The target is 4a-hydroxytetrahydrobiopterin dehydratase from an unclassified Chloroflexota bacterium.

Target sequence: MPENETRLDEVALASLLSSETGWIRDGGSLVKTFTFKGFKGAVSFVSRVAEAASAANHHPDIHLERYKTVRIVLTTHIAQGLTDADIDLARRIDAVERPPGS

Starting antibody Fv, with heavy (H:) and light (L:) chains each numbered sequentially: VH: EVQLVESGGGVVQPGRSLRLSCAASGFTFSNYNMHWVRQAPGKGPEWVAVIKYNNGETHSADSVKGRFTISRDNSFNTLYLQMNSLGPEDTAVYYCARGSGVTIPEDGDYRGFFWGQGTLVTVSS VL: QSVLTQPPSVSGAPGQRVTISCTGSSSNIGAGGYVHWYQQLPGRAPKLLIFDDDYRASGVPDRFSGSKSGTSASLAITGLQTEDEAYYYCQSFDASSFSLVFGGGTKVTVL

In silico complex, binder last:
């Protein structure tokens, strides 16, 4: 099995949660809420998150709400909690937040 | 326009106390983590403390733990730092800083720390 | 002594490239801690320049760029201009002290 499906690096988790990134821990999940100027920006972000998740073979819950707010929820169901895969995807999501050419 | 305005600095003798205030405007204060960061003359910044937007959870640097207390009043959009048992090593400009919030806006102005103008604290005998 | 180590100064002529290193450890940058960079002009408070390793804050010219590798980060300024003369600080989270930490600062001098 890929090592990051069962392992949790507690130092990396602390860094993600304490670096003022907007990621918070909610039980067995990581949650971050983004807001955009409008619908097209929000949908574009969702598409970029989908590409990153597919490339990582790890998939978040994605909630596009009130047309411009996107709430991302990450967890590893087979581990019944957080793993390195969640931390890695959280960082990938942060890396694709801005549109190309910013 | 986002503004953070610190006040309450001054010259105090070692062992004394001082209370700093920071008036915030231009954003929803209650939705953000708030920090104090200090900068001694000629030195880089040193993080002092955070108070989180959810339930008022606090953390502080080991150098001030037990002596300094961060607090906030969301009704008056004000952040506070109570500083007790001050020593010469506490001499610095003290900055109020806004951290991350409950929702991360697209605008880059809401990323990283947004800093106030600072208030000078001098601990001198 | 800063947890993150920066050179005290760098200098360059107008139009040149300068880089500012920010050396950390396995407990901060090496643990995946995001790096932010601040510019402090004389007599002013620090202002966000680069966030999350390599994103520019609003209004920051593209001649500023950030990068991170291993336990270190770097800020690059290309096409150096006289208004770039300032102090620059890196910031990350340090897990061993459970604290946000800064570099000691680098003065950029434009010759």
């Amino acid at each position: 099995m890929p090592e990051n499906e069962t392992r949790l690096d507690e130092v990396a988790l602390a860094s993600l949660l304490s670096s003022e990134t907007g990621w918070i821990r909610d039980g067995g999940s990581l949650v971050k809420t983004f807001t955009f100027k409008g619908f097209k920006g929000a949908v574009s972000f969702v598409s970029r998150v989908a590409e990153a998740a597919s490339a990582a073979n790890h998939h978040p819950d994605i909630h596009l709400e009130r047309y411009k707010t996107v709430r991302i929820v990450l967890t590893t169901h087979i581990a019944q909690g957080l793993t390195d895969a969640d931390i890695d995807l959280a960082r990938r999501i942060d890396a694709v937040e801005r549109p190309p050419g910013s | 326009e986002v503004q953070l305005v610190e006040s309450g600095g001054g010259v105090v003798q070692p062992g004394r106390s001082l209370r700093l205030s920071c008036a915030a405007s231009g954003f929803t204060f209650s939705n953000y983590n708030m920090h104090w960061v200090r900068q001694a003359p000629g030195k880089g910044p040193e993080w002092v403390a955070v108070i989180k937007y959810n339930n008022g959870e606090t953390h502080s640097a080991d150098s001030v733990k037990g002596r300094f207390t961060i607090s906030r009043d969301n009704s008056f959009n004000t952040l506070y730092l109570q500083m007790n048992s001050l020593g010469p090593e506490d001499t610095a400009v003290y900055y109020c800083a806004r951290g991350s919030g409950v929702t991360i806006p697209e605008d880059g102005d809401y990323r990283g720390f947004f800093w106030g103008q600072g208030t000078l604290v001098t601990v001198s005998s | 002594q800063s947890v993150l180590t920066q050179p005290p100064s760098v200098s360059g002529a107008p139009g040149q490239r300068v880089t500012i290193s920010c050396t950390g450890s396995s407990s901060n940058i090496g643990a995946g801690g995001y790096v932010h960079w601040y510019q402090q002009l004389p007599g002013r408070a620090p202002k966000l320049l680069i966030f999350d390793d390599d994103y520019r804050a609003s209004g920051v010219p593209d001649r500023f760029s950030g990068s991170k590798s291993g336990t270190s980060a770097s800020l690059a300024i290309t096409g150096l201009q006289t208004e770039d003369e300032a102090y620059y600080y890196c910031q990350s989270f340090d897990a061993s002290s459970f604290s946000l930490v800064f570099g000691g600062g680098t003065k950029v001098t434009v010759l």

All structures and binding outcomes here are computed predictions, and none has been measured.

## H:E106S

In CDR-H3, H:Glu106 hydrogen-bonds to the backbone of target Thr35 and Lys37 and lies against Phe36. Does H:E106S send predicted binding up, down or nowhere?

Nowhere, so the starting sequence remains the working design. Serine just rests against Lys37, and new contacts from nearby CDR-H3 residues may offset the lost bonds.

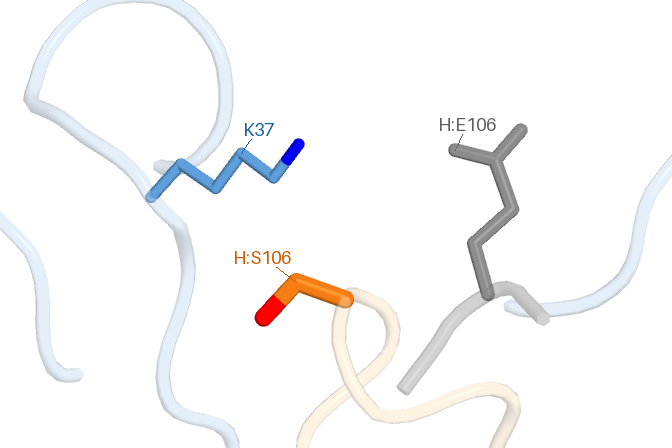
H:E106S near target Lys37, with the old side chain gray, the new one orange and target residues blue. Each close-up shows one of several predicted models, with close polar atoms joined by dashes; the description keeps to bonds found in a majority of the models.

## H:P105K and L:Y34S

H:Pro105 grazes target Thr35, while L:Tyr34 in CDR-L1 contacts Thr21, Arg91 and Asp94. Is H:P105K with L:Y34S a predicted improvement or a regression?

Neither; it performs on par and is not kept. Serine loses hold of the target, but lysine reaches the backbone of Glu97, so the changes may cancel.

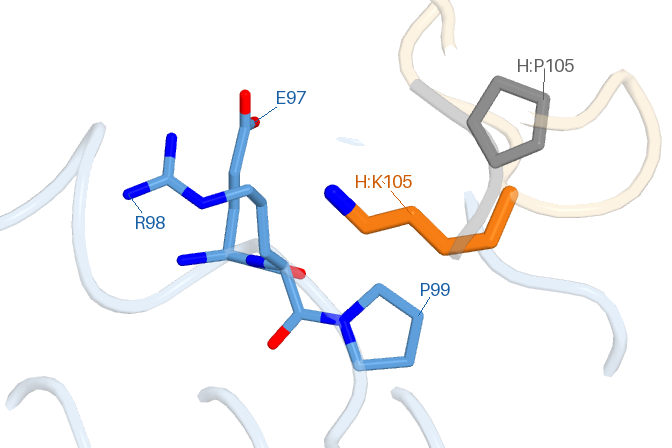
H:P105K beside target Glu97, Arg98 and Pro99.

## H:H35R

H:His35 in CDR-H1 hydrogen-bonds to Glu20, on a target loop. Would H:H35R strengthen predicted binding?

No, it stays about the same, as does the working design. Arginine forms a salt bridge with Glu20, apparently a fair exchange for histidine's bond.

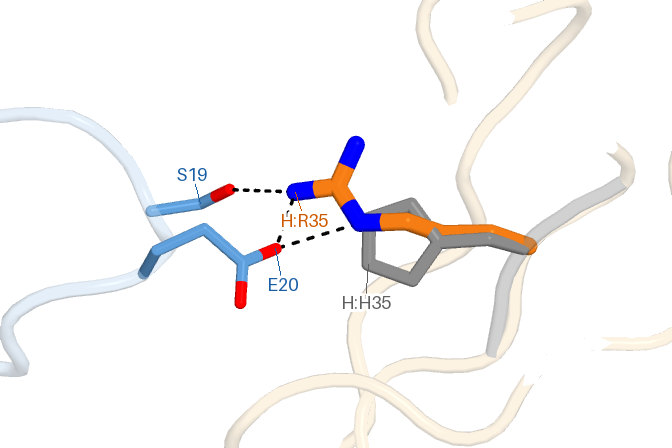
H:H35R with target Ser19 and Glu20.

## H:G99R

H:Gly99 in CDR-H3 only brushes target Glu20. How does modelled binding shift with H:G99R?

Downward. Arginine makes a salt bridge with Glu20, but H:Asn33 and H:Ser100 lose their hydrogen bonds to it. The long side chain probably disturbs an already well-served site.

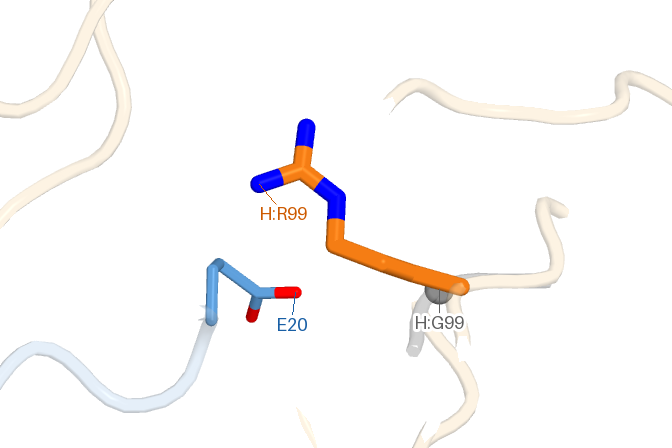
H:G99R next to target Glu20.

## H:R111Y and L:L100R

H:Arg111 in CDR-H3 forms a salt bridge with target Glu97, and L:Leu100 in CDR-L3 skims Ser18, Ser19 and Glu20. With H:R111Y and L:L100R, is predicted binding up, down or flat?

Far down. No reliable bound arrangement emerges. Losing the salt bridge could matter, but this variant cannot separate the changes.

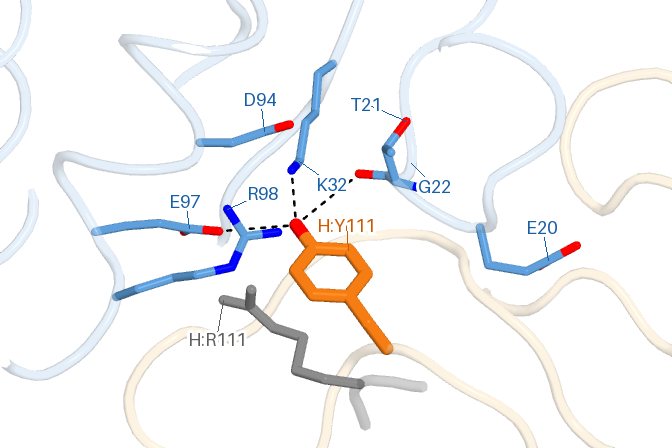
H:R111Y amid target Glu20, Thr21, Lys32 and Glu97.

## H:R111L and L:L100V

Do H:R111L and L:L100V, replacing the same salt-bridging arginine and lightly touching leucine, improve on the working design?

No, the prediction is a regression. Both new side chains sit against target Glu20, which loses hydrogen bonds from H:Asn33 and H:Ser100. Nonpolar groups are likely poor company for this carboxylate.

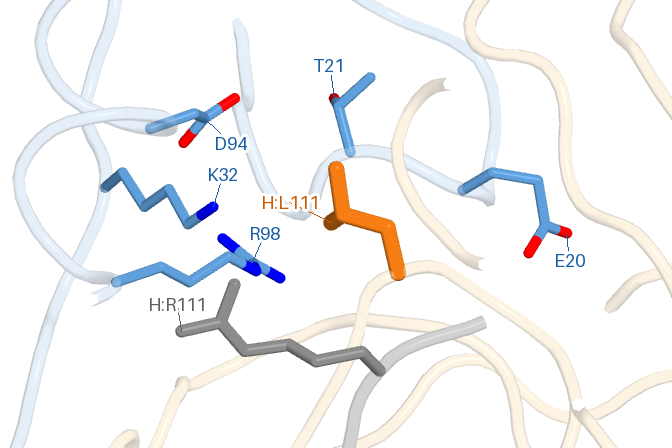
H:R111L near target Glu20, Thr21 and Lys32.

## L:F93H and L:L100R

In CDR-L3, L:Phe93 lies along the target helix at Ala14, Ser15, Ser18 and Ser19, with L:Leu100 at its end. Would L:F93H and L:L100R make predicted binding stronger?

Yes, and this variant becomes the working design. Histidine hydrogen-bonds to Ser15's side chain and backbone, and arginine to Ser18's backbone. Polar groups seem to suit this serine-rich surface, though neither change can take sole credit.

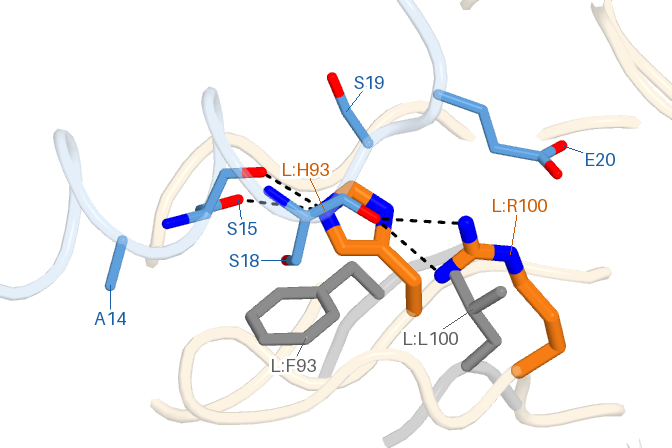
L:F93H and L:L100R facing target Ser15, Ser18, Ser19 and Glu20.

## H:R111W and L:A95H

H:Arg111 now rests on target Thr21 as well as pairing with Glu97, and L:Ala95 in CDR-L3 touches Ser15. Which way do H:R111W and L:A95H shift computed binding?

Sharply downward, with no trustworthy model of the complex. Either larger ring could crowd the interface.

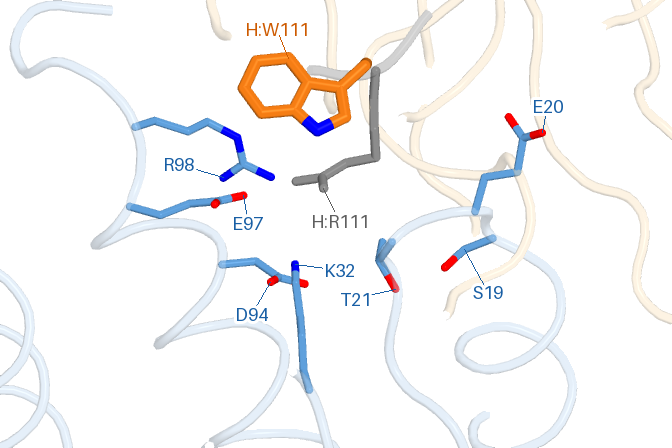
H:R111W laid onto the earlier design's pose, near target Thr21, Lys32 and Glu97.

## H:T103S and H:E106L

H:Thr103 lies along the target strand, touching Lys32 and Phe34 and pairing backbones with Thr35. H:Glu106 holds Phe36 and Lys37. Is predicted binding up, down or flat with H:T103S and H:E106L?

Down. Serine keeps the backbone pairing, but leucine moves to Glu97 and Arg98, and H:Asp107 loses its salt bridge with Lys37. CDR-H3 appears to settle less favorably.

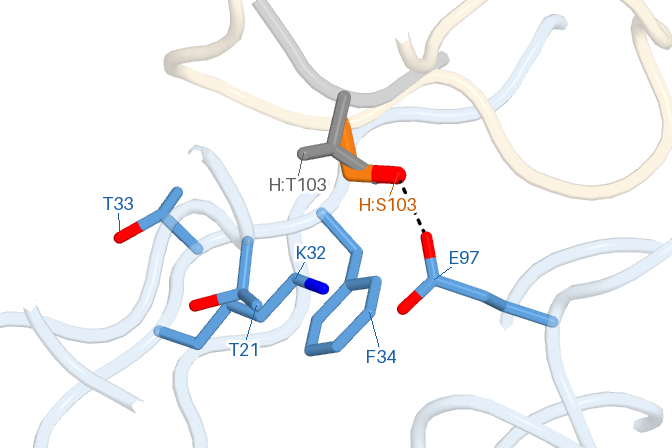
H:T103S beside target Lys32, Thr33, Phe34 and Glu97.

## L:Y34F

L:Tyr34 now nestles against target Ser19 and Thr21. Is L:Y34F, which removes its hydroxyl, an improvement or a regression?

A large predicted regression. Phenylalanine keeps Thr21 but loses Ser19, a small difference that hardly explains the drop. A wholly nonpolar ring may suit this polar site poorly; serine, tolerated earlier alongside H:P105K, at least has a hydroxyl.

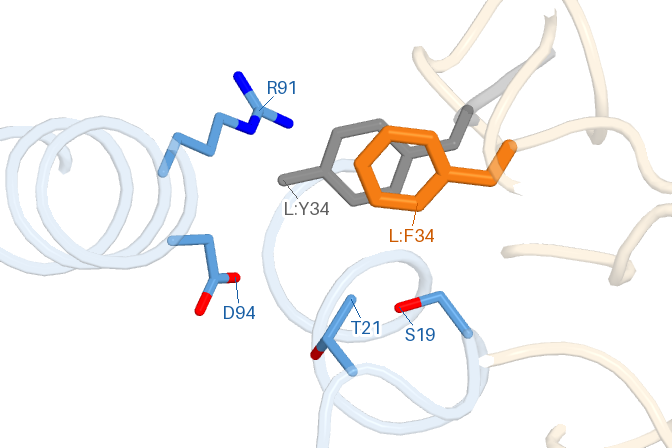
L:Y34F among target Ser19, Thr21, Arg91 and Asp94.

## H:P105V and H:Y110P

H:Pro105 now sits against target Phe36 and Glu97, and H:Tyr110 just reaches Glu97. Would the CDR-H3 changes H:P105V and H:Y110P strengthen binding?

No, it is predicted to weaken greatly. Valine takes over the backbone pairing with Thr35, H:Thr103 loses its strand contacts, and the new proline makes no lasting contact. Relocating a proline probably reshapes the loop.

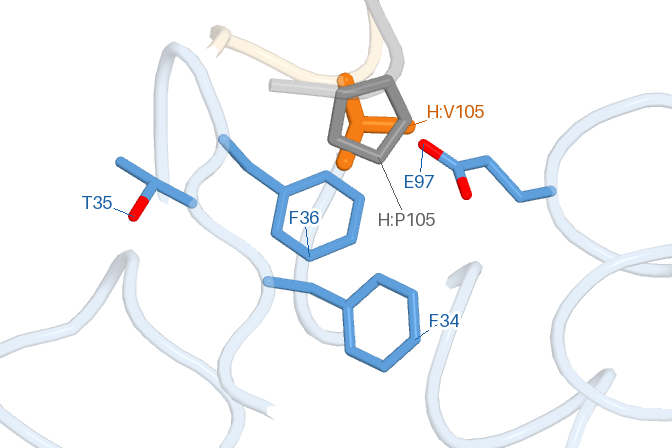
H:P105V with target Phe34, Thr35, Phe36 and Glu97.

## H:R111K

H:Arg111 touches target Thr21 and pairs with Glu97, close to the positive Lys32 and Arg98. How does predicted binding shift with H:R111K?

Steeply downward. Lysine keeps the salt bridge and the like-charged neighbors but loses Thr21. Charge alone is evidently insufficient, and arginine's broad, flat end may supply the fit.

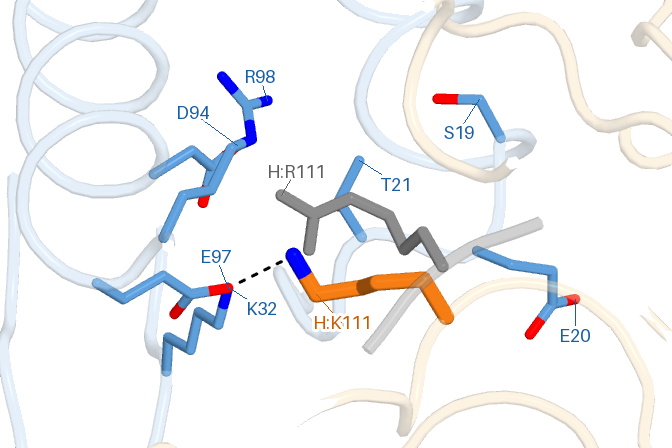
H:R111K near target Thr21, Lys32, Glu97 and Arg98.

## H:P105H and H:D107S

H:Pro105 contacts target Phe36 and Glu97, and H:Asp107 forms a salt bridge with Lys37. Do H:P105H and H:D107S move modelled binding up, down or not at all?

Down. Serine lets go of Lys37, and histidine, like valine before it, takes Thr35 from H:Thr103. The lost charge pair and the shifted loop could both contribute.

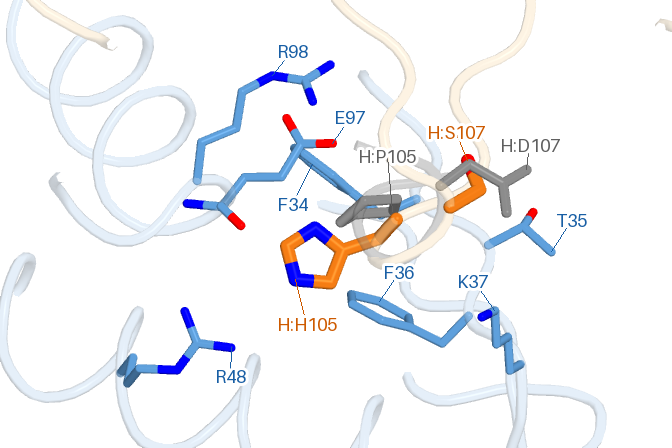
H:P105H and H:D107S by target Thr35, Phe36, Lys37 and Glu97.

## L:S26D

L:Ser26 in CDR-L1 is at the interface's rim, scarcely touching target Val11. Is L:S26D an improvement or a regression?

A predicted improvement, and it joins the working design. Aspartate is just as remote from the target, so the contacts do not explain the gain.

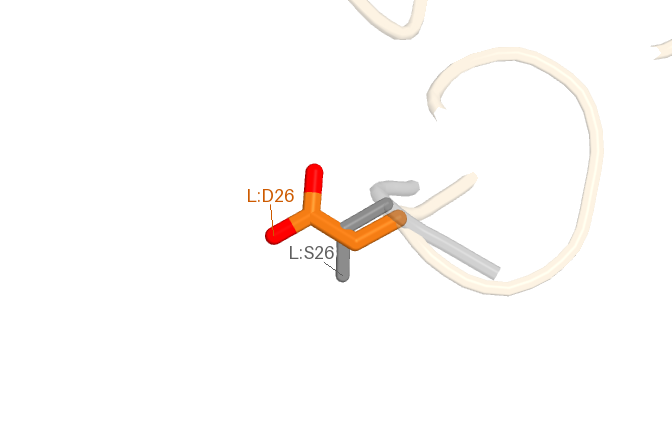
L:S26D, with no target residue close enough to draw.

## H:E106G and L:R56S

H:Glu106 holds target Phe36 and Lys37, while L:Arg56 in CDR-L2 bonds to Gly101's backbone and touches Ser102. Would H:E106G with L:R56S bind more strongly?

No, predicted binding is much weaker. Neither replacement keeps steady contact, and H:Ile104 leaves Thr35. Shortening both side chains likely releases separate footholds at once.

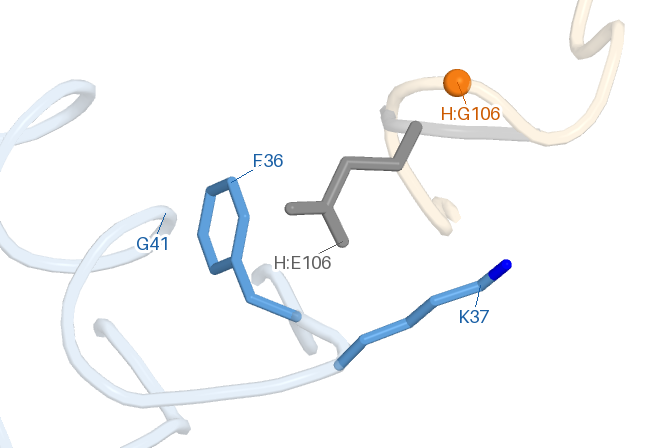
H:E106G near target Phe36, Lys37 and Gly41.

## H:G99D and H:D107K

H:Gly99 borders target Glu20, and H:Asp107 pairs with Lys37. How does computed binding shift with H:G99D and H:D107K?

Far downward. Neither new residue engages the target, and H:Ser100 loses contacts with Glu20. Each change puts a charge near a like one, so repulsion is plausible.

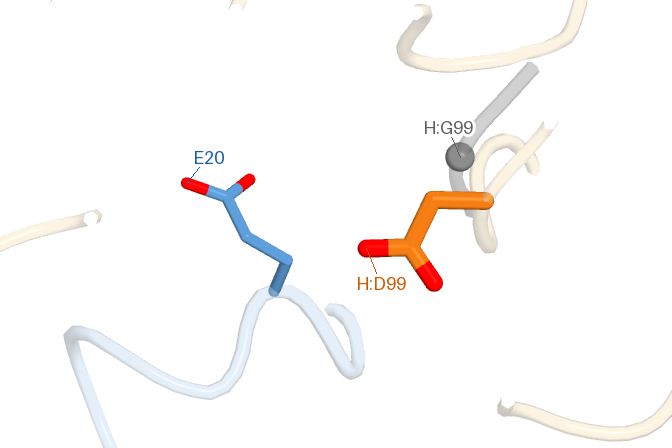
H:G99D beside target Glu20.

## The resulting design

The best design carries L:S26D, L:F93H and L:L100R. It is predicted to bind far better than the start, with a confidently modelled interface.

Its sequence: VH: EVQLVESGGGVVQPGRSLRLSCAASGFTFSNYNMHWVRQAPGKGPEWVAVIKYNNGETHSADSVKGRFTISRDNSFNTLYLQMNSLGPEDTAVYYCARGSGVTIPEDGDYRGFFWGQGTLVTVSS VL: QSVLTQPPSVSGAPGQRVTISCTGSDSNIGAGGYVHWYQQLPGRAPKLLIFDDDYRASGVPDRFSGSKSGTSASLAITGLQTEDEAYYYCQSHDASSFSRVFGGGTKVTVL

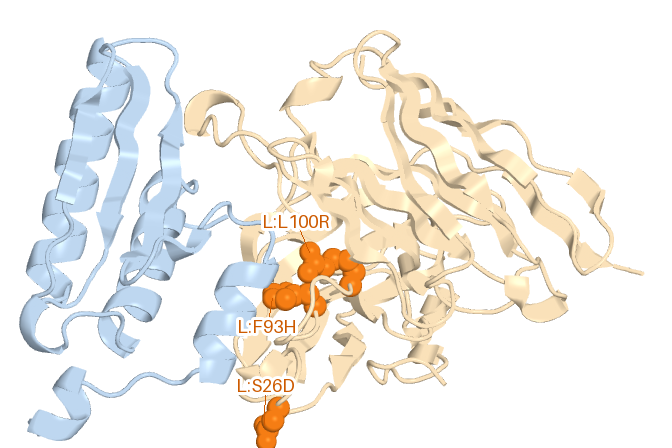
The final complex, with the target pale blue, the binder pale orange and changed side chains as orange spheres.

What does this target want from a binder?

The predictions favor polar partners for target Glu20: H:Asn33, H:His35 and H:Ser100 hydrogen-bond to it, and L:Arg100 forms a salt bridge in the final model. The neighboring serine-rich helix suits hydrogen-bond donors such as L:His93 and L:Arg100. Target Thr21 is best met by H:Arg111 and L:Tyr34, where even lysine and phenylalanine, respectively, are costly.

Along target Lys32 to Lys37, the models favor keeping H:Thr103's backbone pairing, H:Pro105 and H:Glu106 against Phe36, and an acidic H:Asp107 opposite Lys37. In CDR-L2, L:Asp52 pairs with target Arg98 and L:Arg56 reaches the target's tail. L:Asp26 is favored for no evident reason.

The predictions argue against charged replacements for H:Gly99, nonpolar groups crowding Glu20, and changes that pull CDR-H3 out of register with the target strand. A new salt bridge is not expected to help if it displaces existing hydrogen bonds.